# Nanobody mutations against the flagellar secretion chaperone FliS

The target was FliS from a Candidatus Fermentithermobacillaceae bacterium: MAIVTGAYGTTSGRDRALSTYRQMSIETAAPAELVLMLYNRALRTMEEAADCLGRKDMERSNQRLQKAQDIVDELRFSLNIEAGGKLASDLAAVYEYVNSRLLMANIKKDASFVGEAARVLTEIRDGWAEVVEKHGYR

The starting nanobody, numbered sequentially along the chain, was: QVQLVESGGGLVQAGGSLRLSCAASGITEDGVFMAWYRQDPGKQRALVARILSDIFIKYDDSVKGRFTISRDNAKNTVHLQMNSLKPEDTAVYYCNAEILAEGRDYWGQGTQVTVSS

Co-folded model of the target and the binder:
Amino acid sequence: MAIVTGAYGTTSGRDRALSTYRQMSIETAAPAELVLMLYNRALRTMEEAADCLGRKDMERSNQRLQKAQDIVDELRFSLNIEAGGKLASDLAAVYEYVNSRLLMANIKKDASFVGEAARVLTEIRDGWAEVVEKHGYR
Amino acid sequence: QVQLVESGGGLVQAGGSLRLSCAASGITEDGVFMAWYRQDPGKQRALVARILSDIFIKYDDSVKGRFTISRDNAKNTVHLQMNSLKPEDTAVYYCNAEILAEGRDYWGQGTQVTVSS
């Protein structure tokens, strides 16, 4: 559920939204807005890579795929796993999956693997964006 | 081994509610998307709702505002609260688990939901 009924119109709802926002920043060891920017950059870079693969521009596709993996690695290595939160452990699994698919896309020169990675990261980005937007300060 | 067992389907009048439940066993990983799909005769299964966590939920447009997916990680269960049911919601509903570390999906047996007018 991307929308929490009553969350931003009551003291209790505001506390939950603020708590969720804080949890996101703590478990990613980064401001939630920065993480959202990185999701958007990674997804745009993946789209560019898929376009390059479709045009058989192998040098540029390699550069775009490596760049996307670098962005996801930045996200992955910043995670505060030591905090023991479920959010961080779920995100770690997502980032590892995304990088594995991007690696396979580059090895096989097959944009379908980019599509697999992008589907999953888009769902994360969308949920992340919902919380950031409802925080009301970005 | 991963097993998914659905329950809670049945016959209900239009405007009524049902709560589907899916008990998952054999899942030890994080990064597991749980979902409900529906299947109409002669068609491919279609996503109804998918959840990784309370933050990461996706709904098909036709059920937004009427259905709510939720997940209890301690019991490894996922639920679909189906409110304001319509005859068009009649279908077989399947629980799905996508385990990212394995790169594969698991499916339940399906449960029939029938909404009479």

All structures and binding effects here were predicted, not measured, and could be mistaken.

## Isoleucine in place of Leu52, lysine in place of Ser53, glutamate in place of Lys58

These CDR2 mutations appeared to compromise predicted binding severely. Originally, Leu52 lay against the target's Asp90 and Lys58 against its Glu123, while Ser53 had no lasting contact. The mutant could not be placed reliably. Glutamate may have been repelled by Glu123, but no single mutation could be blamed, and the starting design remained the incumbent.

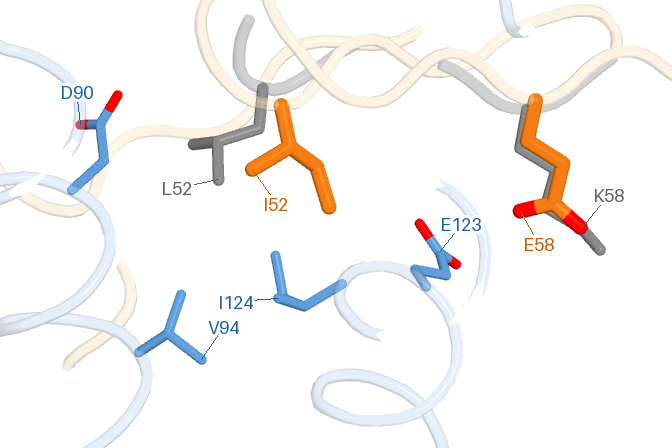
Ile52 and Glu58 overlaid on the earlier pose near target Asp90 and Glu123, with old side chains gray, new ones orange and target residues blue. Only one of the repeated predictions is pictured each time, with dashes for its possible hydrogen bonds; the text follows the consensus of the predictions, so the two can differ.

## Histidine in place of Asp30

The modeled complex suggested that this CDR1 mutation tightened binding. Aspartate had formed a salt bridge with the target's Lys86 and a hydrogen bond to its Ser89, but sat near its negatively charged Asp90. Histidine gave up both bonds yet still rested against Ser89, and the nanobody's framework Asn73 now met Lys86. Relief of the repulsion plausibly outweighed the lost bonds. This mutant became the incumbent.

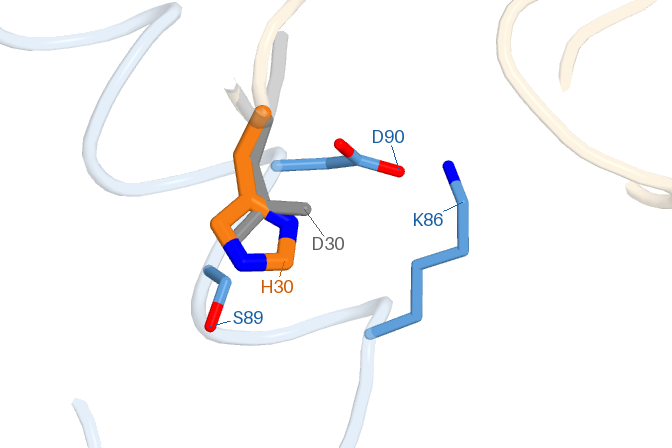
Histidine in place of Asp30, with target Lys86, Ser89 and Asp90.

## Histidine in place of Arg50, lysine in place of Ser53, tyrosine in place of Ile55

With these CDR2 mutations, interaction was predicted to be strongly disfavored. Arg50 had paired with the target's Glu123, Ser53 had grazed its Asp90, and Ile55 had nestled against its Thr20, Met24 and Val131. The mutant docked differently: His50 hydrogen-bonded to the target's Glu74, Lys53 met its Leu34, and Tyr55 lay across its Ala29, Ala30, Pro31 and Leu34. These contacts evidently made a poor substitute.

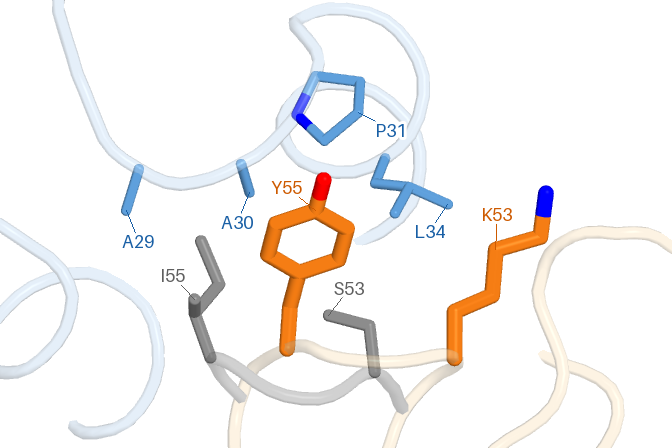
Tyr55 and Lys53 near target Ala29, Ala30, Pro31 and Leu34, with the old nanobody overlaid on the new pose.

## Aspartate in place of Glu98

This CDR3 mutation seemed to diminish predicted affinity sharply. Glutamate had formed a salt bridge with the target's Arg119, whereas the mutant found no dependable binding position. Aspartate keeps the charge but has less reach, though that alone need not explain so large a loss.

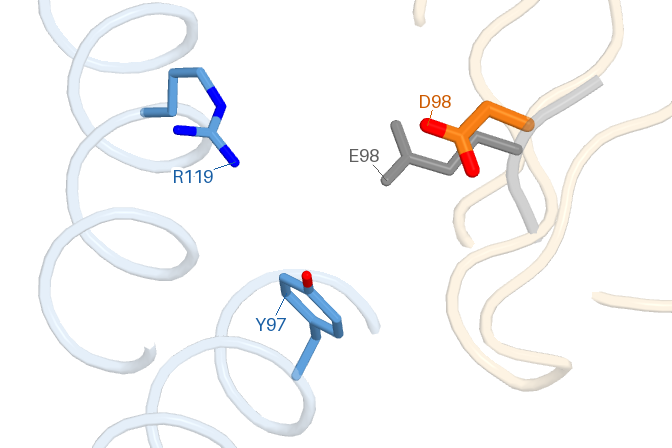
Aspartate in place of Glu98, with target Tyr97 and Arg119.

## Histidine in place of Gly31, arginine in place of Leu52, leucine in place of Glu98

Relative to the incumbent, this mutant, altered in all three CDRs, probably bound far worse. Gly31 had hydrogen-bonded through its backbone to the target's Asp90. Leu52 had also touched Asp90, with a backbone hydrogen bond to the target's Lys86, and Glu98 had paired with its Arg119. No credible complex emerged. Crowding near Asp90 was one possible cause, but the mutations could not be separated.

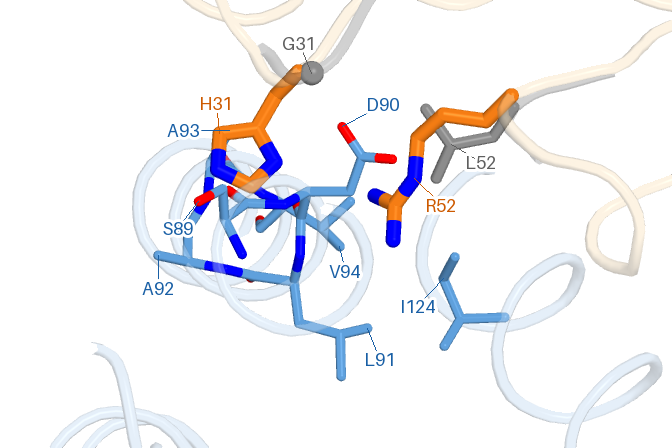
His31 and Arg52 overlaid on the earlier pose, near target Ser89 through Val94 and Ile124.

## Leucine in place of Glu98, arginine in place of Glu102, aspartate in place of Gly103

Together these CDR3 mutations appeared to boost predicted binding. Leu98 surrendered the salt bridge to the target's Arg119 and found no stable partner, and position 102 made no lasting contact before or after. Asp103, unlike the glycine, reached the target, pairing with its Arg101. The nanobody's Arg50 also no longer sat near the like-charged Arg119.

The Glu98 salt bridge was thus dispensable here, so its loss was an unconvincing explanation for the earlier aspartate result. All three mutations passed into the new incumbent, sharing the credit.

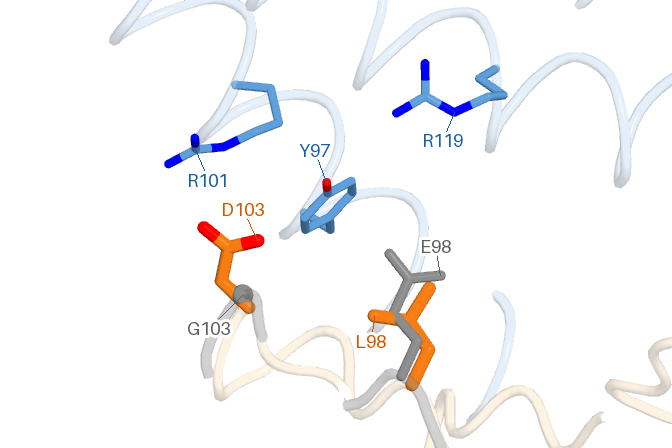
Asp103 and Leu98, with target Tyr97, Arg101 and Arg119.

## Serine in place of Asp103

The modeled complex suggested that this CDR3 mutation left binding essentially unchanged. Serine lost the salt bridge and only brushed the target's Tyr97 and Arg101. That ion pair therefore seemed to contribute little, perhaps because water competes well for surface charges. The incumbent kept Asp103.

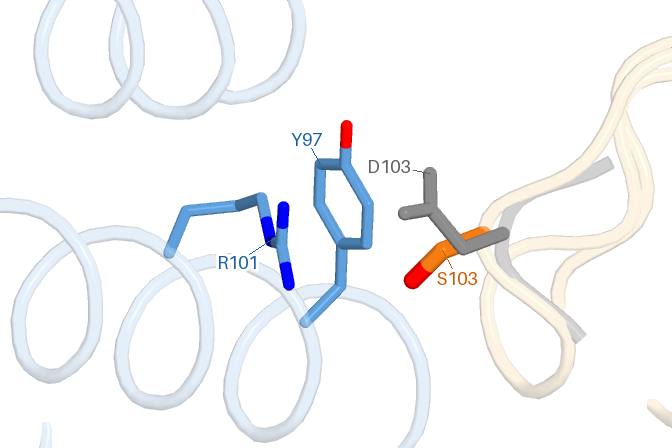
Serine in place of Asp103, with target Tyr97 and Arg101.

## Phenylalanine in place of Leu100

With this CDR3 mutation, interaction was predicted to be heavily disfavored. Phenylalanine touched the same hydrophobic patch as leucine, the target's Val94, Tyr97 and Val120, and the nanobody's Phe33 gained contact with the target's Glu123. The contacts did not explain the loss; a rigid ring may simply have fitted less well.

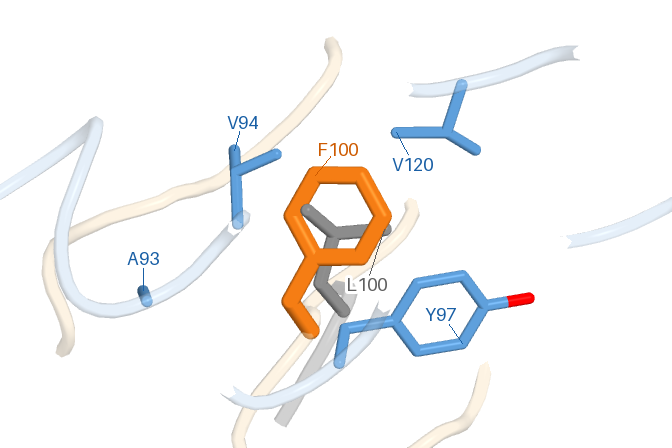
Phenylalanine in place of Leu100, with target Ala93, Val94, Tyr97 and Val120.

## Glutamine in place of Gly31

This CDR1 mutation seemed to reduce predicted affinity greatly. Where glycine had offered a backbone hydrogen bond to the target's Asp90, glutamine hydrogen-bonded to both Ser89 and Asp90 and reached Ala93. However, the nanobody shifted: its His30 left the target's Ser89, its Ile55 left Met24, and its Arg50 again approached Arg119. Making room for a side chain apparently cost more than the new contacts returned.

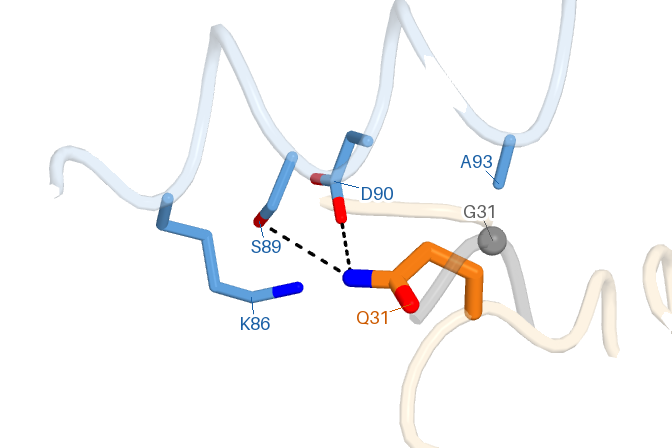
Glutamine in place of Gly31, with target Lys86, Ser89, Asp90 and Ala93.

## Arginine in place of Leu100

Compared with the incumbent, this CDR3 mutant probably bound much more weakly. Arginine still lay against the target's Tyr97 and Val120 but lost its Val94, and the nanobody's Asp103 parted from the target's Arg101. A charge presumably suited this nonpolar patch poorly. Taken with phenylalanine, this suggested that both shape and hydrophobicity mattered.

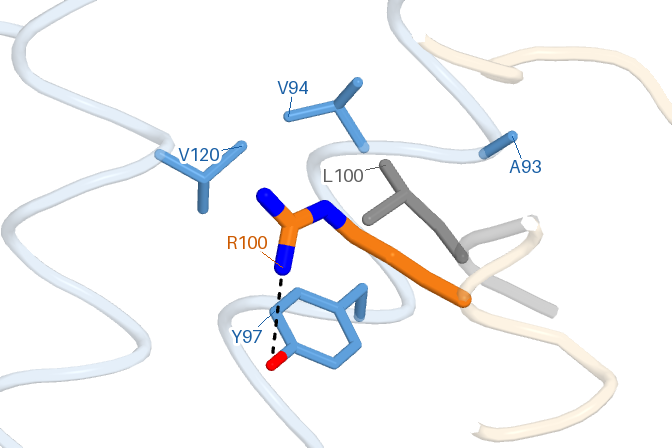
Arginine in place of Leu100, with target Ala93, Val94, Tyr97 and Val120.

## Aspartate in place of Leu52

This CDR2 mutation appeared to undermine predicted binding badly. Leucine had rested against the target's Asp90, and without it no trustworthy arrangement was found. The likely trouble was losing a nonpolar side chain while setting one carboxylate beside another.

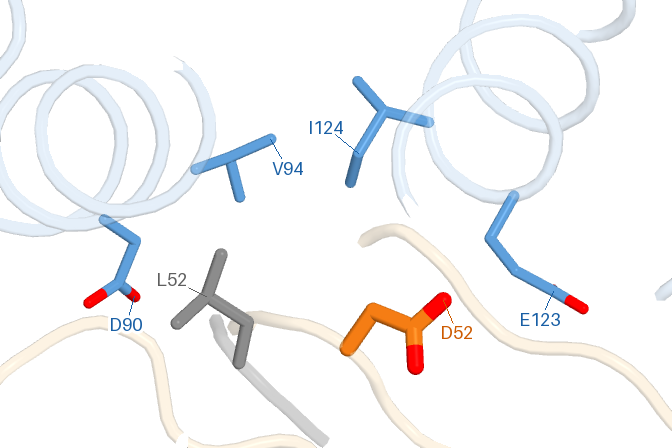
Aspartate in place of Leu52, with target Asp90, Val94, Glu123 and Ile124.

## Serine in place of Ile55

The modeled complex suggested that this CDR2 mutation loosened binding, though less drastically. Isoleucine had fitted against the target's Thr20, Met24, Leu87 and Gly127. Serine only skimmed Thr20 and Gly127, and the nanobody's neighboring Phe56 lost touch with the target's Leu91. A small polar residue presumably left this largely hydrophobic surface underfilled.

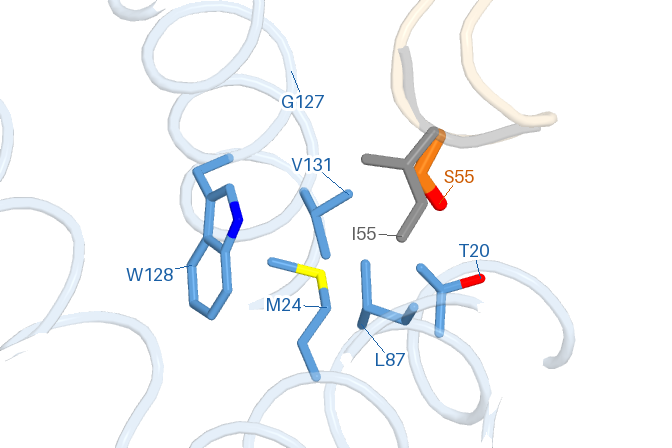
Serine in place of Ile55, with target Thr20, Met24, Leu87 and Gly127.

## Glutamine in place of Leu52

With this CDR2 mutation, interaction was predicted to be strongly disfavored. Glutamine exchanged leucine's firm contact with the target's Asp90 for glancing ones with Asp90, Val94 and Ile124. The nanobody's Asp103 gained a hydrogen bond to the target's Tyr97 but approached its acidic Glu116. Since a neutral replacement also fared badly, position 52 seemed to need leucine's nonpolar bulk, beyond merely avoiding negative charge.

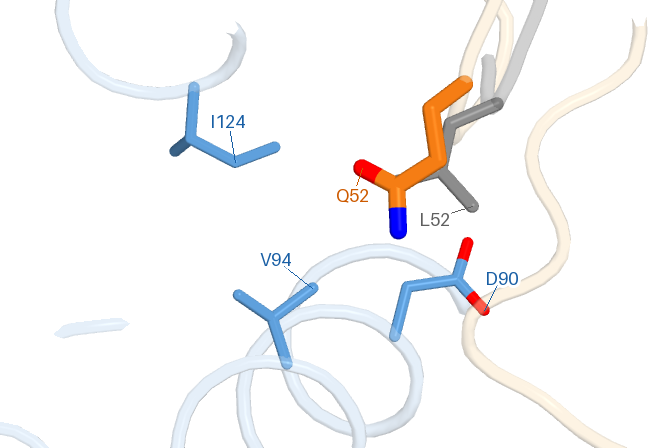
Glutamine in place of Leu52, with target Asp90, Val94 and Ile124.

## Arginine in place of His30, phenylalanine in place of Ile55, asparagine in place of Phe56

These CDR1 and CDR2 mutations seemed to diminish predicted affinity steeply. Arg30 kept histidine's contact with the target's Ser89, adding a hydrogen bond there and a salt bridge to its Asp90. But the nanobody shifted, and Phe55 retained only the target's Leu87. Phe56 had been lodged among the target's Leu87, Leu91, Ile124, Gly127 and Trp128, whereas asparagine reached only Ile124. Lost hydrophobic contact was the likeliest cause, although no mutation was isolated.

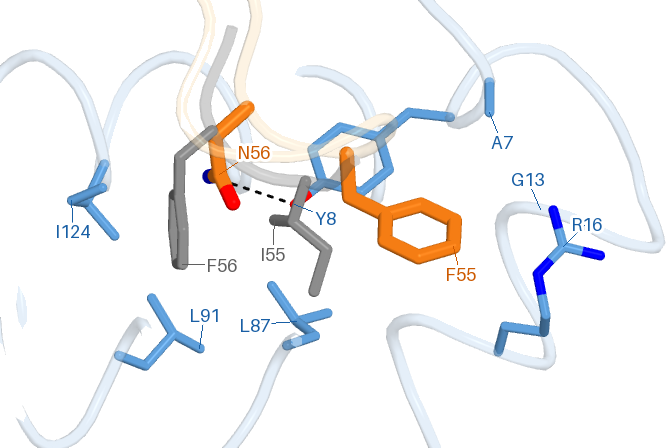
Phe55 and Asn56, with target Leu87, Leu91 and Ile124.

## Tyrosine in place of Gly31, leucine in place of Ile55, methionine in place of Leu100

Relative to the incumbent, this mutant, spanning all three CDRs, probably bound far worse. The original residues had supplied the backbone bond to the target's Asp90 and the contacts around its Met24 and Val94, respectively. The mutant yielded no convincing complex. Bulk at position 31 was a reasonable suspect given the glutamine result, but the conservative mutations might also have contributed.

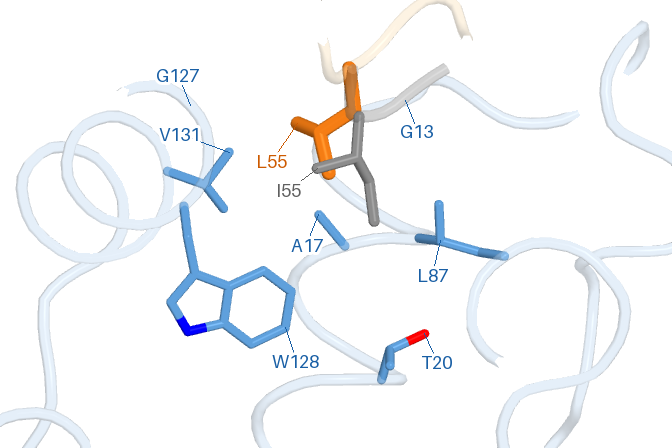
Leu55, with target Thr20, Leu87, Gly127 and Trp128.

## What FliS wants from a binder

The best design carried His30, Leu98, Arg102 and Asp103. It had a confidently modeled interface and was predicted to bind far better than the starting nanobody.

Its sequence was: QVQLVESGGGLVQAGGSLRLSCAASGITEHGVFMAWYRQDPGKQRALVARILSDIFIKYDDSVKGRFTISRDNAKNTVHLQMNSLKPEDTAVYYCNALILARDRDYWGQGTQVTVSS

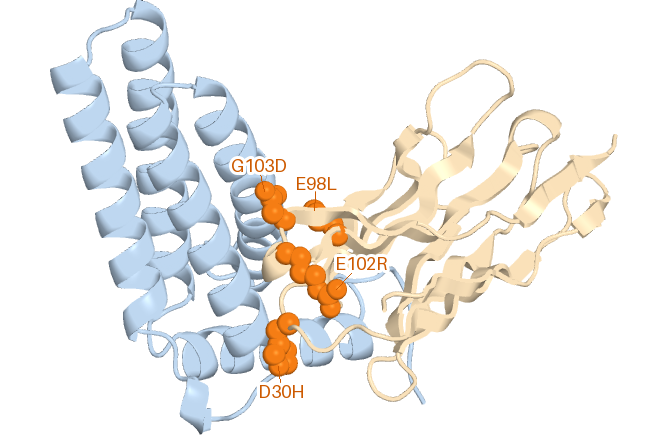
The final complex, with FliS pale blue, the nanobody pale orange and mutated side chains as orange spheres.

The predictions favored well-fitted hydrophobic side chains against the FliS helices: the nanobody's Ile55 against Thr20, Met24, Leu87 and Gly127, its Phe56 among Leu87, Leu91, Ile124, Gly127 and Trp128, and its Leu100 against Val94, Tyr97 and Val120. Beside the target's Asp90, they favored glycine at 31, leucine at 52 and histidine over aspartate at 30. The nanobody's Phe33 against Val120, and its Arg50 and Lys58 against Glu123, persisted but were never tested singly.

Salt bridges from nanobody positions 30, 98 and 103 appeared expendable, although aspartate at 98 was poorly tolerated. The predictions argued against acidic residues near the target's Asp90, bulk at 31, polar replacements at 52 or 55, and a ring or positive charge at 100. New polar bonds did not rescue mutants that disturbed the existing fit.